Nanobody variants against PqqD

The target is coenzyme PQQ synthesis protein D (PqqD) from Streptomycetaceae: MRYRIATDVVWMADDGEVRLYDAGSGEFQTLNSTAAELWLLVSEGRTVDAVVTETVRRYALEDTAQAAVVARDVRDFLDSLAGQGLLLAADAPAPAPAPGPSA

The starting nanobody, numbered sequentially along its chain, is: QVQLVETGGGLVQPGGSLRLSCTASGFAFGIFQMHWVRQAPGKGLEWLSSIRLLNGRTSYADSVKGRFTISRDNAKNTLYLQMNSLQPDDTAVYFCAREALLSTRGGEDYWGQGTQVTVSS

Modelled complex:
């Protein structure tokens, strides 16, 4: 499973946060510093599983129960962004060329 | 349903200590930045402390720096505030609050019911 950033969302990283403009809704939003790190991992083209694995690794959780809590929480957040139209499912092989800022 | 429940308040003498707990349910506690805020009788809300998730940073209002310590246990879905060297001016209702991960304005989106702390001789 992989998400991609919706093509009508403009974003920029700023001071550890991410500012979003959703051209479809006309809304400006801010991802706080925690959410911004997850967003940046998604923007690199990582799968949801890879985002989860990296988040667990960064916090050095050795307790299986704590790692499971973080994994659930990350997935729920990413699904929430998809539910708001900020992320789109991209788990099928991407068309060539992939959607994005190119020409 | 998002819930935050504060416990550990009570009556304490000046110079004493208390540890507040905030138990979270109904949401992904482990990825939310959390805050402690208080409201003294007849006064507005005063932000006290914040704790971030991914880099572990904490921050404190000048009024409590060096006396209060915020911490979290993500496996227990619990936020803590250790309060030392309490003074009568620390008398207030203490709330835990969740920072919105995504917002149009920023700030906290859910609050607990609060726990009363009274510092009196």
């Amino acid at each position: 499973m992989r998400y991609r950033i919706a093509t009508d969302v403009v974003w920029m990283a700023d001071d550890g946060e991410v500012r979003l403009y959703d051209a479809g809704s006309g809304e400006f939003q801010t991802l706080n510093s925690t959410a911004a790190e997850l967003w940046l991992l998604v923007s690199e083209g990582r799968t949801v599983d890879a985002v989860v694995t990296e988040t667990v690794r960064r916090y050095a959780l050795e307790d299986t129960a704590q790692a499971a809590v973080v994994a659930r929480d990350v997935r729920d957040f990413l699904d929430s962004l998809a539910g708001q139209g900020l992320l789109l499912a991209a788990d099928a092989p991407a068309p060539a060329p992939a959607p994005g800022p190119s020409a | 349903q998002v819930q935050l429940v504060e416990t550990g308040g009570g009556l304490v003498q000046p110079g004493g200590s208390l540890r507040l707990s905030c138990t979270a349910s109904g949401f992904a506690f482990g990825i939310f930045q959390m805050h402690w805020v208080r409201q003294a009788p007849g006064k507005g809300l005063e932000w006290l402390s914040s704790i971030r998730l991914l880099n572990g940073r904490t921050s404190y209002a000048d009024s409590v720096k060096g006396r209060f310590t915020i911490s979290r246990d993500n496996a227990k879905n619990t936020l803590y505030l250790q309060m030392n060297s309490l003074q009568p001016d620390d008398t207030a209702v203490y709330f835990c609050a969740r920072e919105a991960l995504l917002s149009t304005r920023g700030g906290e989106d859910y609050w607990g019911q609060g726990t009363q702390v009274t510092v009196s001789s």

All structures and binding outcomes here are computed predictions, and none comes from an experiment.

1. Problem: In the nanobody's CDR2, R52 only grazes target S33. What does R52F do? Solution: The mutant scores below the starting design, which remains the current lead. The model cannot place it reliably, though one inference is that a phenyl ring suits this polar spot less than arginine does.

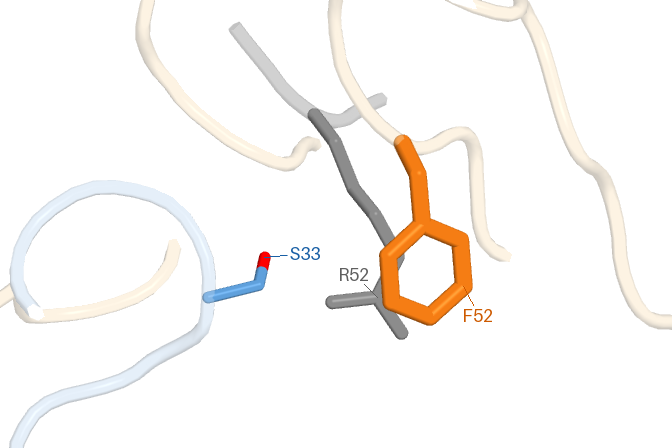
R52F near target S33, with the old side chain in gray, the new one in orange and target residues in blue. In every panel, a dashed line is a polar contact in that particular model; the text counts only contacts that most of the models share.

2. Problem: I31 in CDR1 rests against target helix residues D73, V74 and F77. How does I31W fare? Solution: The modelled interaction gets much stronger, and this mutant becomes the current lead. W31 contacts target T34, L38, T55, Y59, D73 and V74, and makes a backbone hydrogen bond to T34. Binder A28 also settles against target V69 and V70, adding a backbone hydrogen bond to D73. The large ring probably helps by bridging the target's helices.

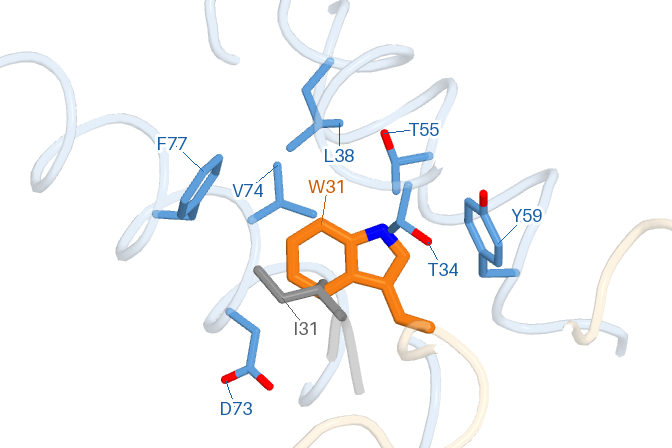
I31W among target T34, L38, T55, Y59, D73, V74 and F77.

3. Problem: E99 in CDR3 hydrogen-bonds to target N32 but lies near another negative charge, target E17. What follows from E99R? Solution: The modelled interface deteriorates sharply, and no dependable bound structure emerges. The fit to N32 may matter more than relieving the repulsion.

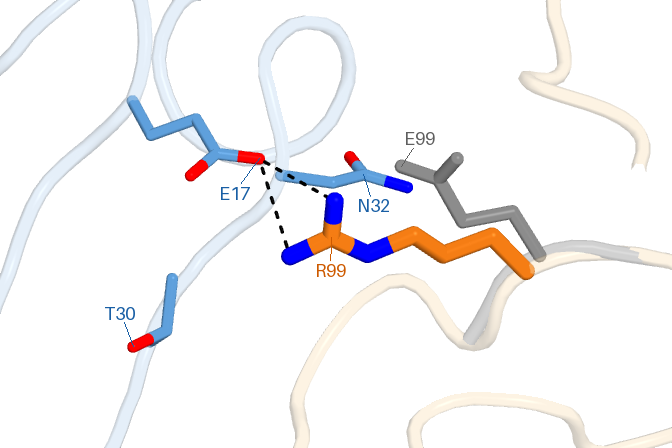
E99R beside target E17, T30 and N32.

4. Problem: T104 in CDR3 leans on target Q29. What is the effect of T104A? Solution: This mutant is far inferior by the score, and its placement is uncertain. Alanine lacks threonine's hydroxyl and branching, which may support the contact or the shape of the loop.

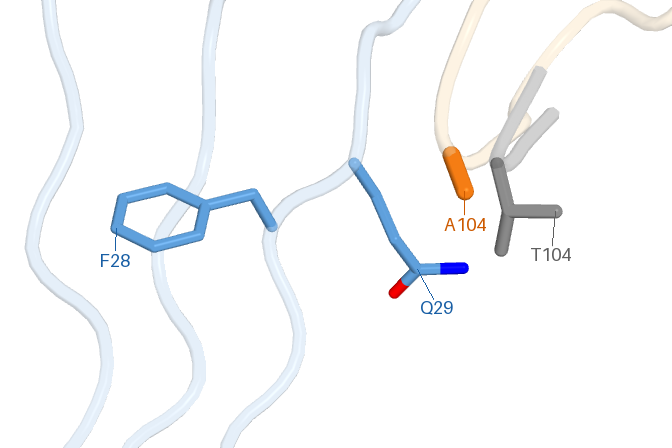
T104A beside target F28 and Q29.

5. Problem: F27 in CDR1 makes only light contact with target V69, R72 and D73. Where does F27P rank? Solution: It falls far below the current lead, with no trustworthy binding geometry. Since the original contacts are slight, the likelier cause is that CDR1 needs the aromatic ring for support or cannot accommodate proline's constrained backbone.

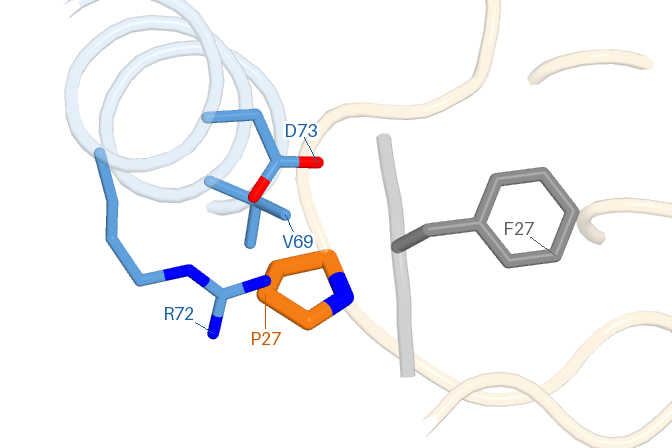
F27P laid onto the earlier design's pose, near target V69, R72 and D73.

6. Problem: L54 in CDR2 lies against target R58 and Y59. L101 in CDR3 pairs its backbone with that of target N32 and touches T34, A35 and F77. What happens with L54T/L101V? Solution: The modelled interaction gets much weaker. The nanobody shifts, its T54 only brushes target Y59, and its V101 keeps target T34 and F77 but loses A35 and the N32 bond. Binder A28 loses the contacts gained with I31W, and new hydrogen bonds from binder W31, Q33 and R52 to the target backbone do not compensate. The shorter side chains probably lack reach, but neither mutation can be blamed alone.

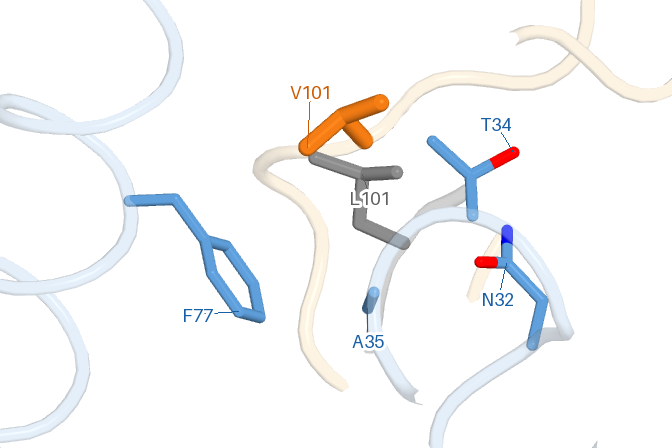
L101V among target N32, T34, A35 and F77.

7. Problem: S103 in CDR3 shares a backbone-to-backbone hydrogen bond with target strand residue T30. How does S103G compare? Solution: It scores far below the current lead. The bond persists, so the contacts do not explain the drop. Glycine's flexibility may make the loop costlier to hold in place.

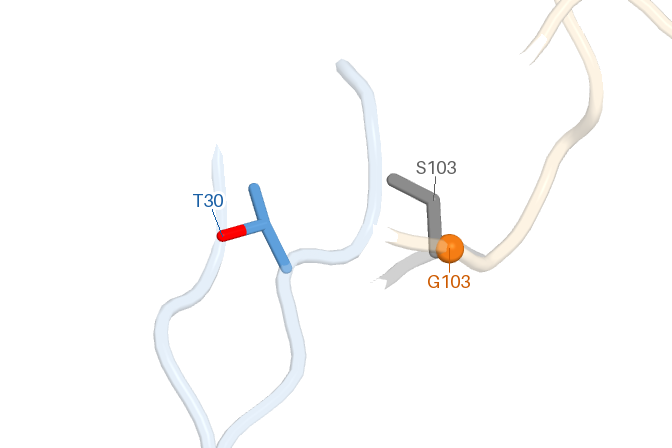
S103G beside target T30.

8. Problem: Binder L54 contacts target R58 and Y59. What does L54W bring? Solution: The modelled interface deteriorates markedly. W54 meets target Y59, Q66 and V70, and binder L53 reaches target T34, but binder A28 loses target V69, V70 and its bond to D73. The bulky ring seems to win its contacts at the expense of CDR1.

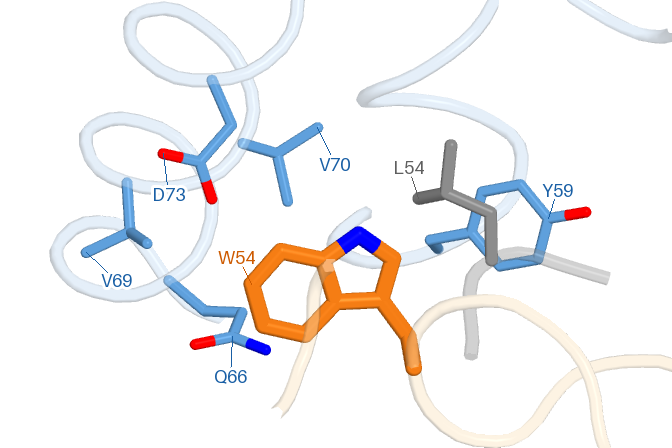
L54W near target Y59, Q66, V69, V70 and D73, with the old binder laid onto the new pose.

9. Problem: G30 in CDR1 just skims target Y59. What comes of G30V? Solution: The modelled interaction gets stronger, so the current lead now carries G30V/I31W. V30 nestles against target Y59 and Q66, probably supplying nonpolar surface where glycine has no side chain.

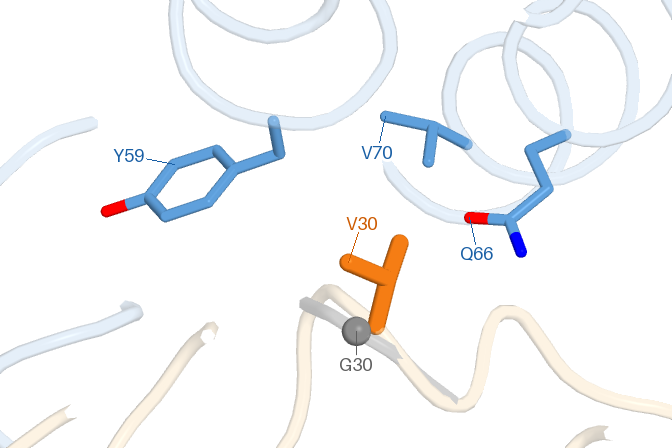
G30V near target Y59, Q66 and V70.

10. Problem: L53 in CDR2 sits against target Y59. How does the interface respond to L53A? Solution: By the score, the mutant is much inferior. A53 still touches Y59, and binder W31 gains a backbone hydrogen bond to target T34, while binder G26 loses one to target R72. A methyl group probably covers the tyrosine less well than leucine does.

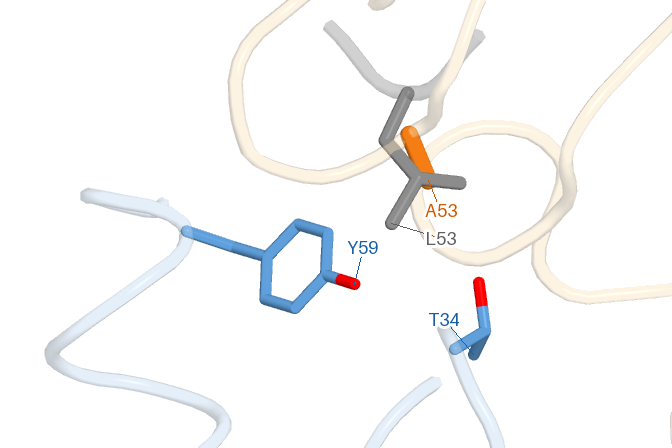
L53A beside target T34 and Y59.

11. Problem: Binder W31 spans target T34, L38, T55, Y59, D73 and V74, while binder L53 adjoins Y59. What does W31Q/L53Y do? Solution: The modelled interaction becomes far weaker, and the model settles on no convincing complex. Glutamine may be too polar for this largely nonpolar patch, or tyrosine too bulky beside Y59, but the effects cannot be separated.

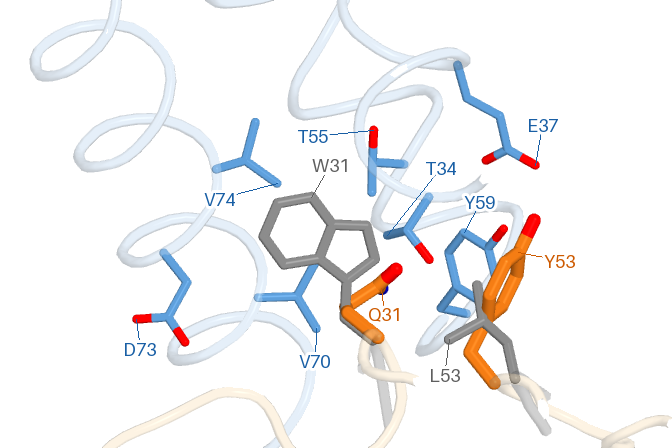
W31Q/L53Y laid onto the earlier design's pose, near target T34, T55, Y59, D73 and V74.

12. Problem: A28 in CDR1 lies against target V69, V70 and D73, with a backbone hydrogen bond to D73. How does A28H fare? Solution: It scores far below the current lead and cannot be positioned with confidence. An imidazole ring plausibly prevents such a close approach to the helix.

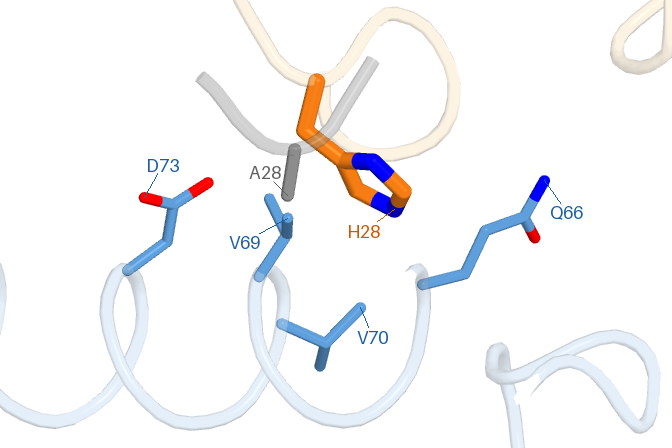
A28H near target Q66, V69, V70 and D73.

13. Problem: Binder W31 bridges the target's helices, and binder Q33, also in CDR1, hydrogen-bonds to target S33. What results from W31I/Q33N? Solution: The modelled interface improves, making this mutant the current lead. I31 contacts target Y59 and V70 and makes a backbone hydrogen bond to T34, while N33 keeps the bond to S33. Tryptophan far outscores isoleucine in the starting background, so the preference at binder position 31 appears to depend on its neighbours. Binder V30 and the shorter N33 may let isoleucine sit differently, though neither mutation in this pair is tested alone.

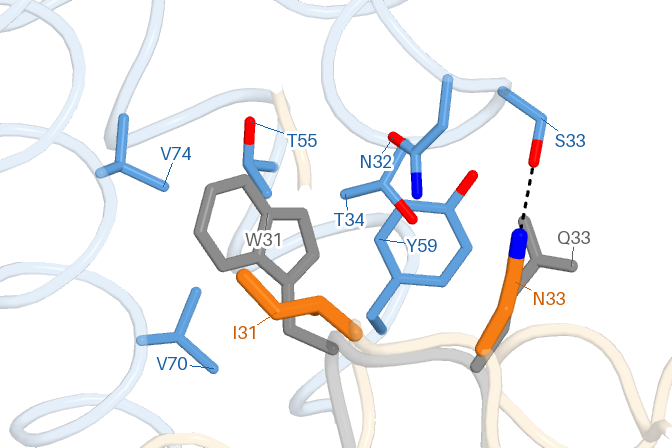
W31I/Q33N among target N32, S33, T34, T55, Y59, V70 and V74.

14. Problem: Binder E99 still touches and hydrogen-bonds to target N32, close to the acidic target E17. What about E99L? Solution: The modelled interaction gets much weaker, leaving no reliable bound arrangement. Leucine's side chain cannot hydrogen-bond, and together with E99R this suggests that the site favors an acceptor facing N32.

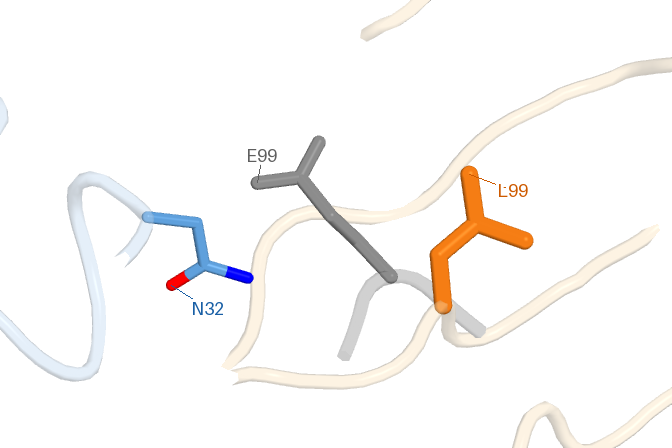
E99L beside target N32.

15. Problem: Binder S103 pairs with target T30 through the backbone. Where does S103T land? Solution: It scores about level with the current lead, which keeps serine. T103 preserves the bond. Given the glycine result, a small hydroxyl-bearing side chain may be enough to steady this stretch.

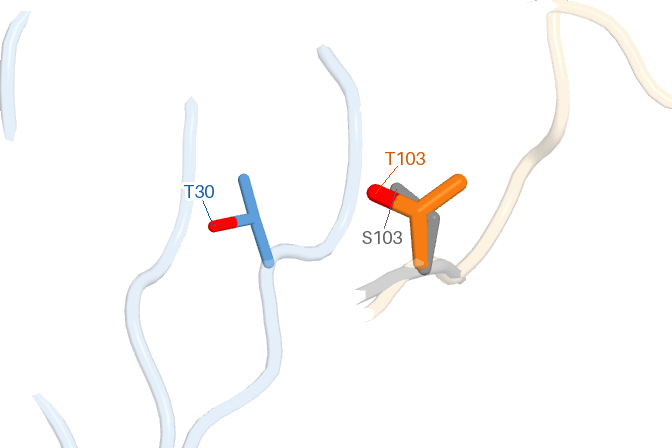
S103T beside target T30.

16. Problem: Binder I31 contacts target Y59 and V70 and bonds to T34, while its CDR1 neighbour F32 lightly brushes target T34 and D73. What does I31F/F32P produce? Solution: The mutant is far inferior by the score. F31 keeps the backbone bond and contacts target T34, L38, D73, V74 and F77, while P32 hardly reaches target N32. The nanobody moves: its F29 and V30 make backbone hydrogen bonds to target D73, and its A28 trades target V69, V70 and the D73 bond for F77. Proline may distort the loop, but its effect is not isolated.

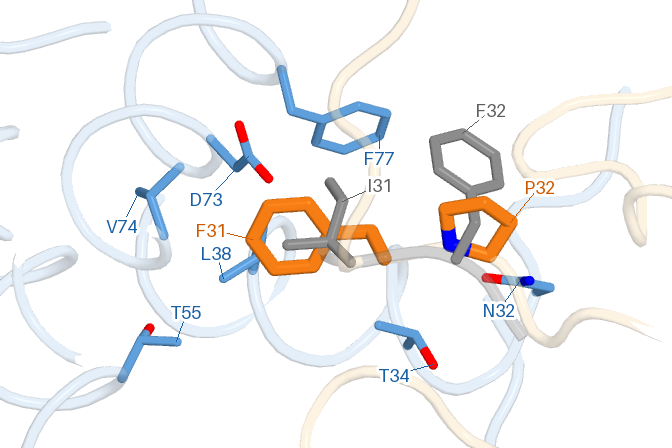
I31F/F32P near target N32, T34, L38, D73, V74 and F77, with the old binder laid onto the new pose.

The best design of the series carries G30V/Q33N, scores far above the start and has a confidently predicted interface: QVQLVETGGGLVQPGGSLRLSCTASGFAFVIFNMHWVRQAPGKGLEWLSSIRLLNGRTSYADSVKGRFTISRDNAKNTLYLQMNSLQPDDTAVYFCAREALLSTRGGEDYWGQGTQVTVSS

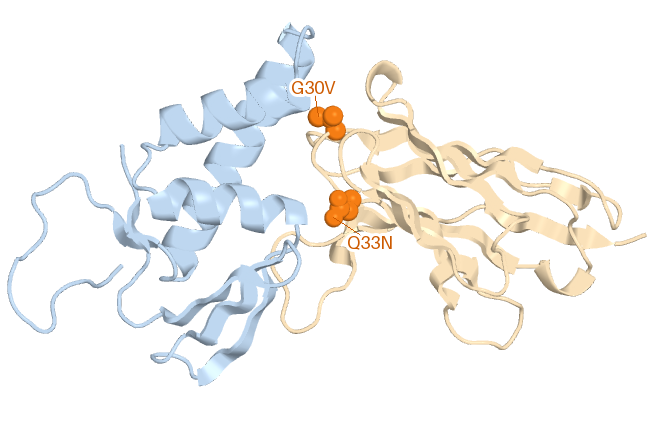
The whole final complex, with the target in pale blue, the binder in pale orange and side chains that differ from the start as orange spheres.

Against the helices of PqqD, the predictions favor a snug nonpolar surface. On the binder, that means a small alanine at 28 against target V69, V70 and D73, valine at 30 against Q66, and leucines at 53 and 54 against Y59. Binder position 31 does best with a hydrophobic residue matched to its neighbours, and the top design pairs isoleucine there with asparagine at 33, which hydrogen-bonds to target S33.

Along the target's strand and adjoining loop, the predictions favor binder E99 facing target N32, with binder L101 and S103 pairing their backbones with target N32 and T30. Binder L101 and L102 both cover target F77. Serine or threonine serves at binder position 103, and threonine is preferred to alanine at 104. The binder changes predicted to be costly are bulky rings at 28 or 54, phenylalanine at 52, alanine at 53, arginine or leucine at 99, glycine at 103, and the proline-containing CDR1 variants.